Client: Which surface of the target does this minibinder cover? The target is a TonB C-terminal domain-containing protein from Tenacibaculum piscium: MKIIVSFAQVDEVPSFPSKQENADAFDDFNEKMTDHIDANLIYPSDATIHKLKGIVAVNFIIDINGDIKSIKASCENSAILEEESIRIITLLPKFIPGKHNGNKVNVFYSFQMDFH

The starting binder is: QNLKDRVIAIIIDIIQDYIEENGLEFESDEDEEEFIVETMHMFDYIIETKDGEVELKYKNEVVEVDPDDDDEEIYEEVEDIVEAIIEEVLSQ

Predicted complex (target, then binder):
Amino acid sequence: MKIIVSFAQVDEVPSFPSKQENADAFDDFNEKMTDHIDANLIYPSDATIHKLKGIVAVNFIIDINGDIKSIKASCENSAILEEESIRIITLLPKFIPGKHNGNKVNVFYSFQMDFH
Amino acid sequence: QNLKDRVIAIIIDIIQDYIEENGLEFESDEDEEEFIVETMHMFDYIIETKDGEVELKYKNEVVEVDPDDDDEEIYEEVEDIVEAIIEEVLSQ
Repeated sequence: MKIIVSFAQVDEVPSFPSKQENADAFDDFNEKMTDHIDANLIYPSDATIHKLKGIVAVNFIIDINGDIKSIKASCENSAILEEESIRIITLLPKFIPGKHNGNKVNVFYSFQMDFH
Repeated sequence: QNLKDRVIAIIIDIIQDYIEENGLEFESDEDEEEFIVETMHMFDYIIETKDGEVELKYKNEVVEVDPDDDDEEIYEEVEDIVEAIIEEVLSQ
């Protein structure tokens, strides 16, 4: 029995508690994720006034309770951007869990956070 | 679904297939989840190229996946690099 299904393959994706019933669930989740990031993103800087920029690869699990587990962030040469990405993910609300074959399932979510 | 999403889904399947086929046992479902996520995290990168391919890198191994490949072809193309990572995670 699969313990994890990817977001792209799960029958019913997880959703934000704010999801409107008539919205396409896949598009709604990604749009609200983008909105969450935009609302909470803070450009870290070094000891100067320059913004740190880069793309952070972010992975996490949305479990059967809708809780986020196993957050990993990877950014070439910037632990500071990795830490900021993780902070933003920790601010996410509790989700409505995904379902696969009619059962709640752990869902693997992967995306890139762009500090541009 | 874009090609990168398909590749990630297939990598998740390869890891879970490896666990089952090799009889790997974990103390909890949470330990198994962490193993899967850690294995995924070990890639140096998984990116979409400008030509619409997906490139995966781990150490000296580089694999490119063509958008025209079906899921069975993708599975076969990436299986060896995924198994190399699994073996590294298990050795730690």

Consultant: Two binder helices cover the target's strands around Ile61, Lys72 and Phe108, and its N-terminal stretch from Lys2 to Gln9. Every structure and binding effect here is computed, not measured.

Client: In the opening round, does the binder mutation p.Ile12Thr improve binding, or is it a liability?

Consultant: It's a large predicted liability. Binder Ile12 rests on target Ile4 and Phe108, whereas threonine yields no reliable pose. It is probably too small and polar for that hydrophobic patch.

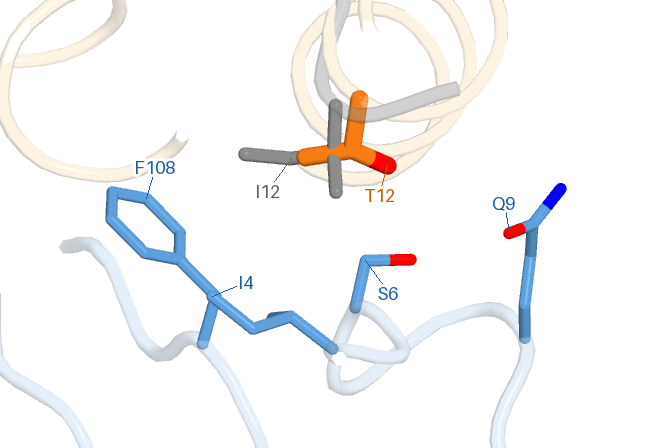
Binder p.Ile12Thr, old side chain gray and new orange, with target Ile4 and Phe108 in blue. Dashes in these pictures mark polar contacts in a single prediction; a bond that most other predictions lack is treated as absent in the text.

Client: Which way does affinity move with p.Ala9Glu/p.Met40Val?

Consultant: Sharply downward, in the prediction. Binder Ala9 meets target Gln9, and binder Met40 covers target Phe108. The variant cannot be placed confidently; crowding by glutamate or valine's shorter reach could be responsible.

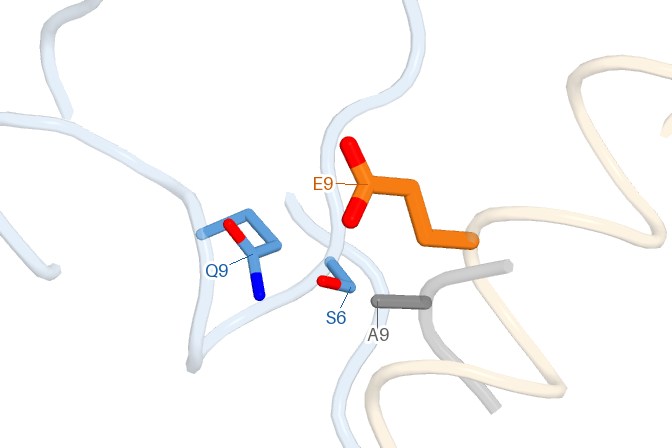
Binder p.Ala9Glu with target Ser6 and Gln9.

Client: Is p.Ile12Ala/p.Glu33Ser favourable for binding?

Consultant: No, it's predicted to be unfavourable. Binder Ala12 loses steady contact, and binder Ser33 lacks glutamate's hydrogen bond to target Asn106. Either shortening may matter.

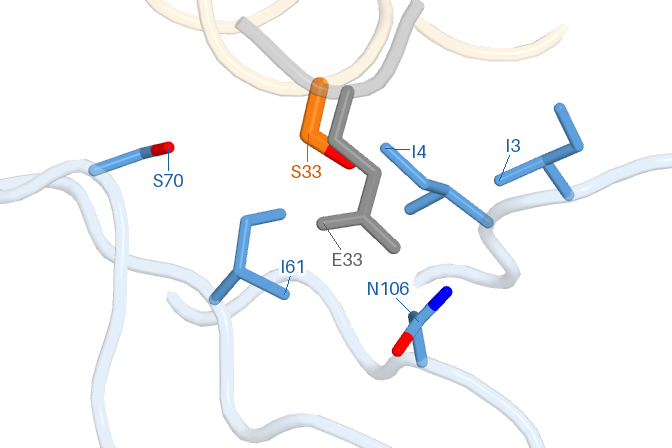
Binder p.Glu33Ser with target Ile4, Ile61 and Asn106.

Client: Does p.Gln16Glu/p.His41Trp enhance affinity over the parent, the best design so far?

Consultant: No, modelled affinity is diminished. Binder Gln16 hydrogen-bonds to the backbone of target Ile3 and Ile4; glutamate, lacking a side-chain donor, only grazes them. Binder Trp41 lies against target Ser70 to Lys72, and the pose shifts. The effects can't be separated.

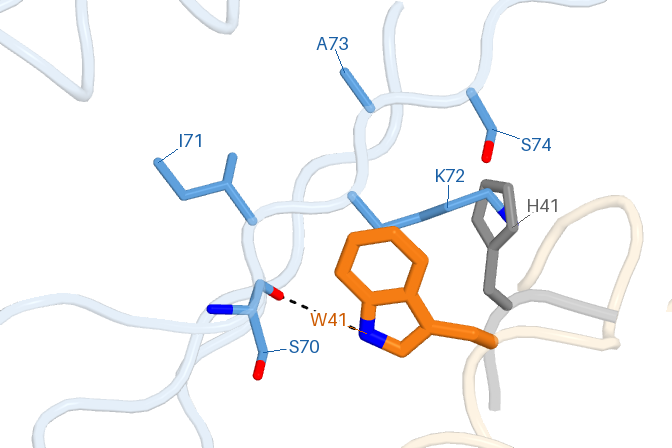
Binder p.His41Trp with target Ser70, Ile71 and Lys72.

Client: Does p.His41Asn help binding or hurt it?

Consultant: It greatly improves predicted binding and becomes the parent. Binder Asn41, on the second helix, keeps target Lys72 but leaves Ser74, while binder Ile8 and Val37 gain target Ser110 and Asn59, respectively. A smaller polar residue may let the helices settle better.

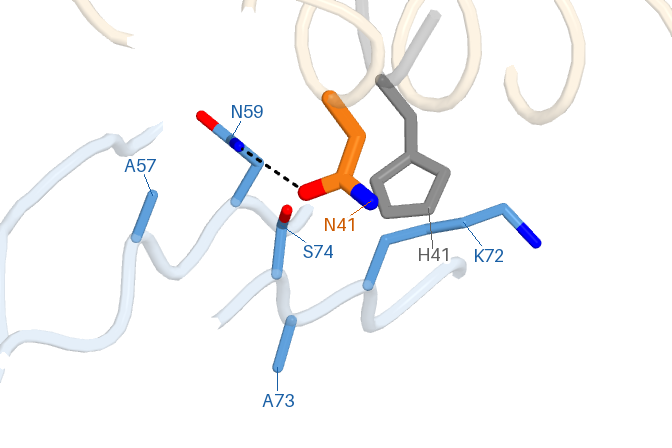
Binder p.His41Asn with target Asn59, Lys72 and Ser74.

Client: Where does affinity go with p.Gln16Leu/p.Glu33Lys?

Consultant: Far downward, as computed, with no dependable pose. Leucine cannot replace glutamine's hydrogen bonds to the target backbone, and lysine reverses a charge near target Lys69. Either could be costly.

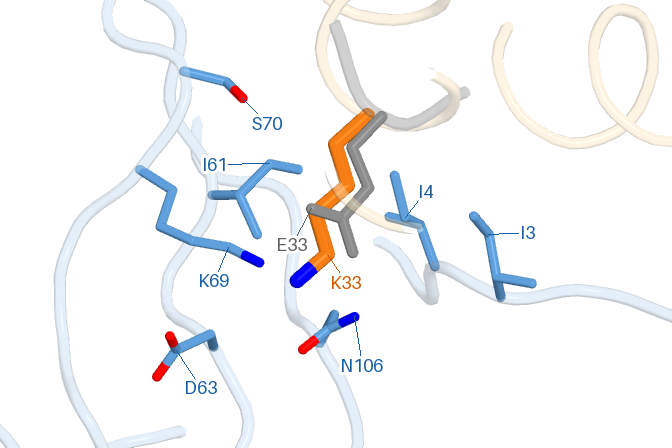
Binder p.Glu33Lys, overlaid on the parent's pose, with target Lys69 and Asn106.

Client: Is p.Ala9Ser a favourable change?

Consultant: It's predicted to be neutral. Serine keeps the contact with target Gln9 and adds a hydrogen bond to target Ser6, which may only repay the cost of shedding water.

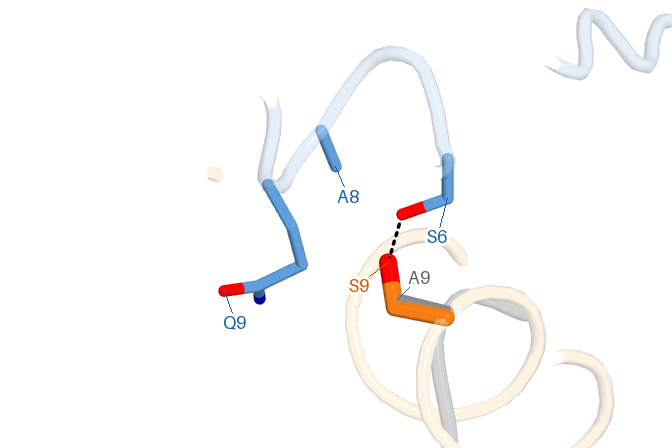
Binder p.Ala9Ser with target Ser6, Ala8 and Gln9.

Client: Does p.Glu33Pro show enhanced affinity over the parent?

Consultant: No, predicted affinity is greatly diminished. Binder Glu33 touches target Ile4 and hydrogen-bonds to target Asn106; proline gives no trustworthy pose. It cannot make that bond and may distort the second helix.

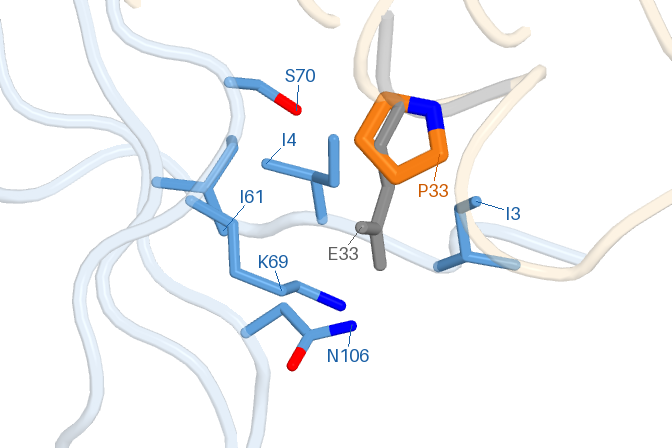
Binder p.Glu33Pro, overlaid on the parent's pose, with target Ile4 and Asn106.

Client: Is p.Glu20Lys/p.Glu38Lys an improvement or a liability?

Consultant: A predicted liability. The glutamates only brush target Met1 and Lys72, and neither lysine holds a contact. The pose shifts and binder Gln16 loses its hydrogen bonds. Added positive charge may suit this lysine-bearing surface poorly.

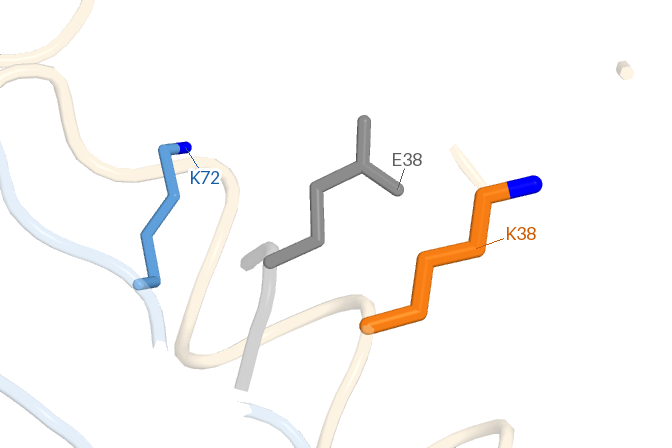
Binder p.Glu38Lys with target Lys72.

Client: Which direction does affinity take with p.Glu30Asn?

Consultant: Downward, in the model. Neither residue steadily touches the target, yet the binder shifts and its Gln16 loses contacts. Local interactions don't explain this.

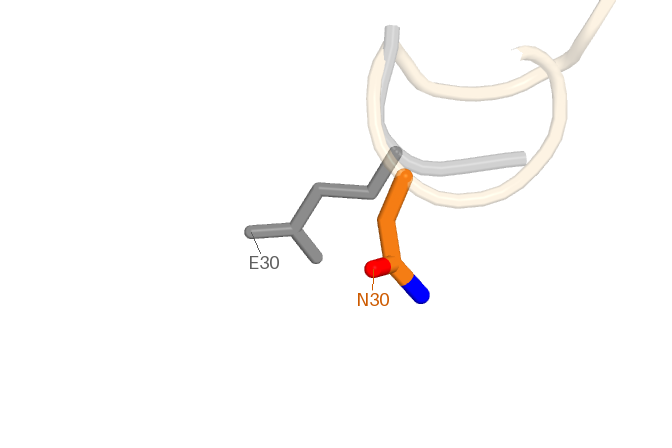
Binder p.Glu30Asn, with the parent overlaid on the new pose and no target residue close enough to draw.

Client: Could you say whether p.Gln16Thr is favourable?

Consultant: It's unfavourable, by prediction. Binder position 16 lets go of target Lys2, Ile3 and Ile4, and the pose moves. Threonine is probably too short to reach their backbone.

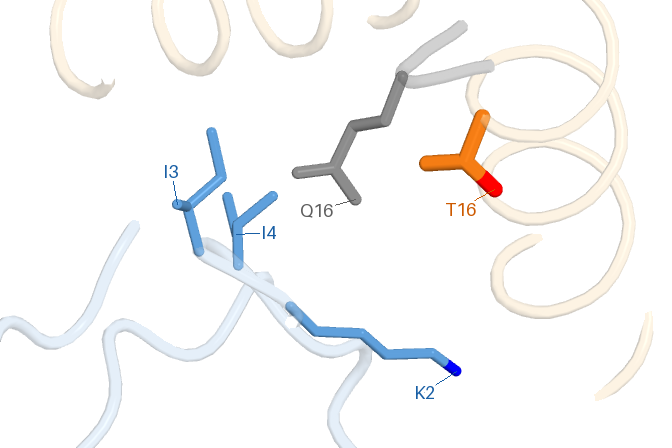
Binder p.Gln16Thr with target Lys2, Ile3 and Ile4.

Client: Is affinity enhanced with p.Val37Glu?

Consultant: No, it's expected to fall steeply. Binder Val37 nestles among target residues including Ile61 and Phe108, and glutamate leaves no credible pose. Burying a charge there is the likely problem.

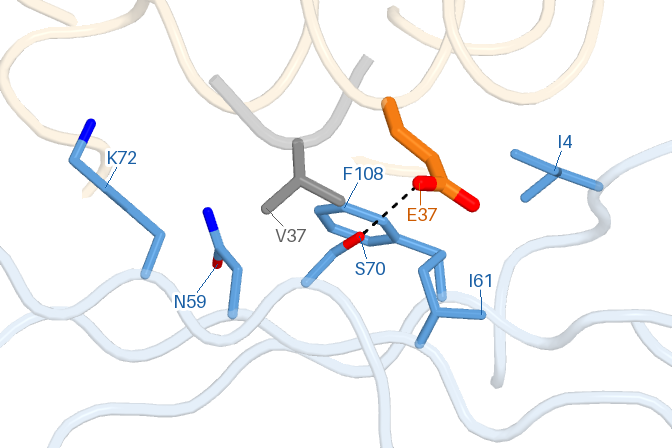
Binder p.Val37Glu with target Asn59, Ile61 and Phe108.

Client: Does p.Glu30Gln improve binding, or is it a liability?

Consultant: Neither; it's computed as neutral. Previously out of contact, this position now hydrogen-bonds to target Ser70, but binder Glu34 loses its own bond there and its salt bridge to target Lys72. The changes may cancel.

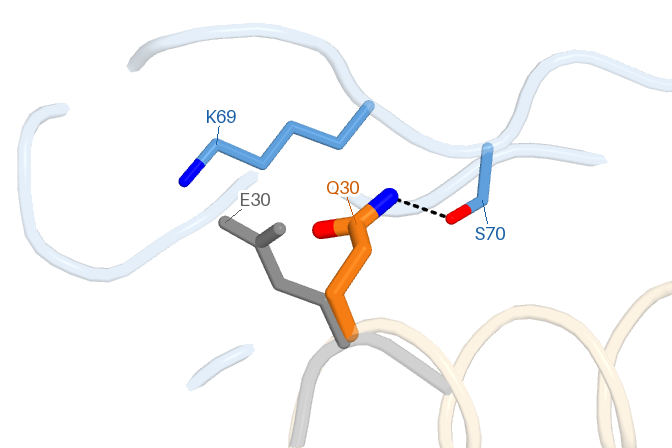
Binder p.Glu30Gln with target Lys69 and Ser70.

Client: Which way does p.Gln16Tyr move affinity?

Consultant: Upward, in the prediction, making this the parent. Like glutamine, tyrosine touches target Lys2 and hydrogen-bonds to the backbone of target Ile3 and Ile4, so it apparently has the reach and the donor needed. Binder Lys4, Ile12 and Asp29 gain contacts, which may contribute, although binder Glu34 and Val37 lose some.

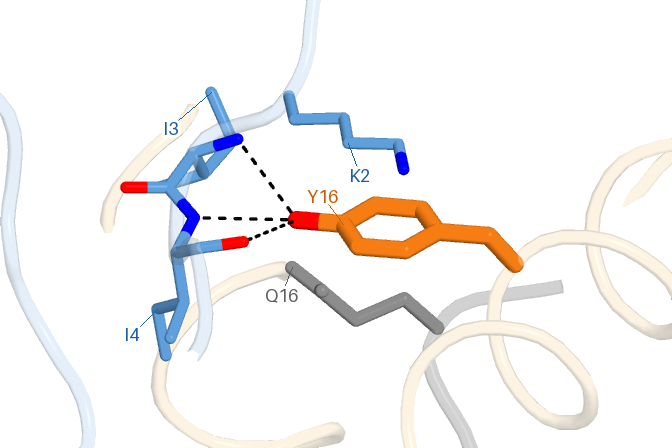
Binder p.Gln16Tyr with target Lys2, Ile3 and Ile4.

Client: Is p.Lys4Tyr favourable in this round?

Consultant: No, it's modelled as unfavourable. Binder Lys4, on the first helix, hydrogen-bonds to the target's Gln112 and Phe111 backbone. Tyrosine instead leans on and hydrogen-bonds to target Ser110, apparently a poor exchange.

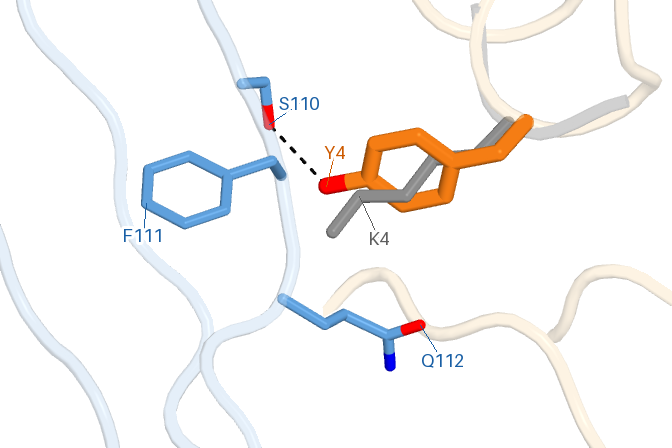
Binder p.Lys4Tyr with target Ser110, Phe111 and Gln112.

Client: Does p.Asp13Ser/p.Asp29Met enhance affinity over the parent?

Consultant: No, computed affinity is diminished. Serine gives up binder Asp13's salt bridge to target Lys2 and hydrogen bond to target Gln9, while binder position 29 still touches target Ile3. The lost polar contacts are a plausible cause, but aren't isolated.

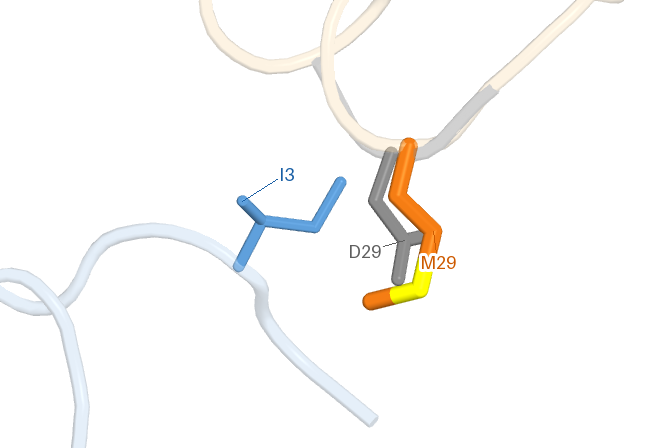
Binder p.Asp29Met with target Ile3.

Client: Does p.Ile12Met/p.Glu32Leu help or harm binding?

Consultant: Neither, according to the prediction. Binder Met12 keeps target Ser6 and Phe108 and adds target Ile4 and Val5, while leucine meets target Ile3 as glutamate does. Broader contact brings no evident gain.

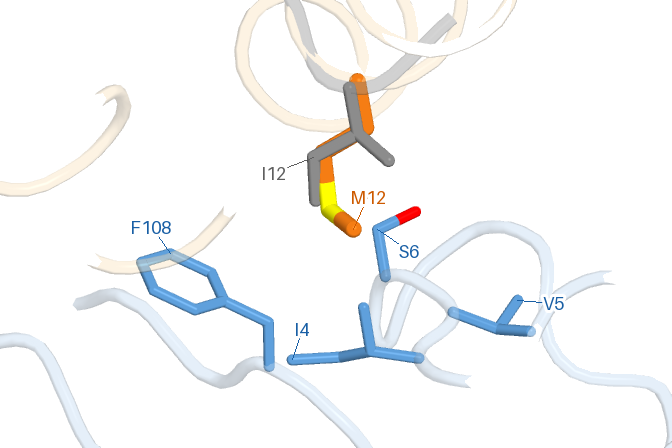
Binder p.Ile12Met with target Ile4, Val5, Ser6 and Phe108.

Client: Where does affinity move with p.Lys4Tyr/p.Asp44Leu?

Consultant: Upward, as modelled, and both mutations enter the parent. Binder Asp44 hardly reaches target Ser74, whereas leucine sits across target Ala57, Val58, Asn59, Lys72 and Ser74. Binder Tyr4 again engages target Ser110. Since that mutation alone does worse on the same parent, leucine's added packing probably supplies the gain.

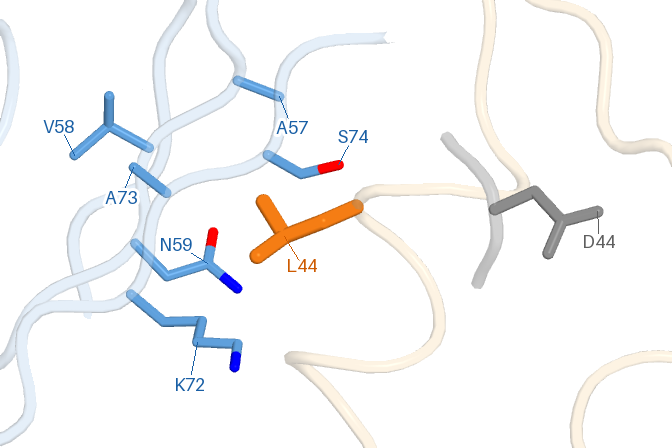
Binder p.Asp44Leu, with the parent overlaid on the new pose, beside target Ala57, Asn59 and Ser74.

Client: Is p.Val37Ile a favourable mutation?

Consultant: It's neutral in the prediction, so the parent stays. Isoleucine keeps target Ile61 and adds target Ile4 and Ser70, but binder Glu33 loses target Ile61, perhaps offsetting that.

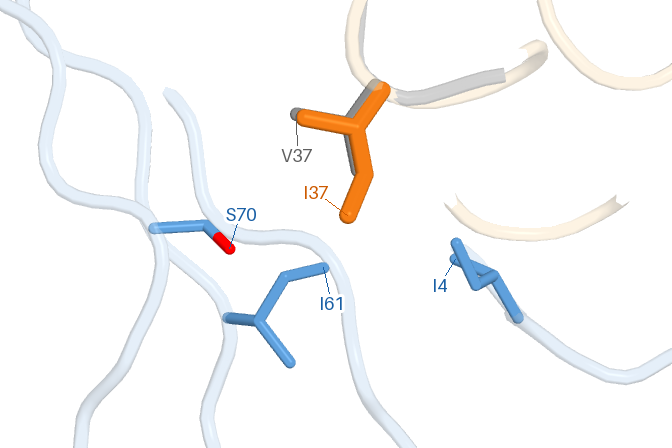
Binder p.Val37Ile with target Ile4, Ile61 and Ser70.

Client: Which design comes out best overall?

Consultant: The one carrying p.Lys4Tyr/p.Gln16Tyr/p.His41Asn/p.Asp44Leu, with a confidently modelled interface and far better predicted binding than the start: QNLYDRVIAIIIDIIYDYIEENGLEFESDEDEEEFIVETMNMFLYIIETKDGEVELKYKNEVVEVDPDDDDEEIYEEVEDIVEAIIEEVLSQ

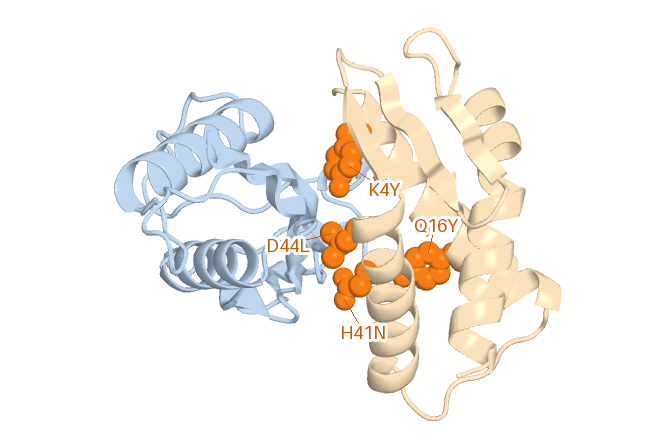
The final complex, target pale blue and binder pale orange, with side chains that differ from the start as orange spheres.

Client: What does this target want from a binder?

Consultant: The predictions favour a hydrophobic centre: isoleucine or methionine at binder position 12 against target Phe108, valine or isoleucine at 37 against target Ile61, and leucine at 44 across the strands. Binder Ile8 and Met40 also cover target Phe108.

Around that centre, they favour a long hydrogen-bond donor at binder position 16, tyrosine over glutamine, and a compact asparagine at 41. They also support keeping binder Asp13 and Glu33, which pair with target Lys2 and Lys69 in the best design, though that evidence comes mostly from double mutations.

They argue against small residues at binder position 12, threonine at 16, proline at 33, glutamate at 37, tyrosine at 4 on its own, and swapping the binder's peripheral glutamates at 20 and 38 together for lysines.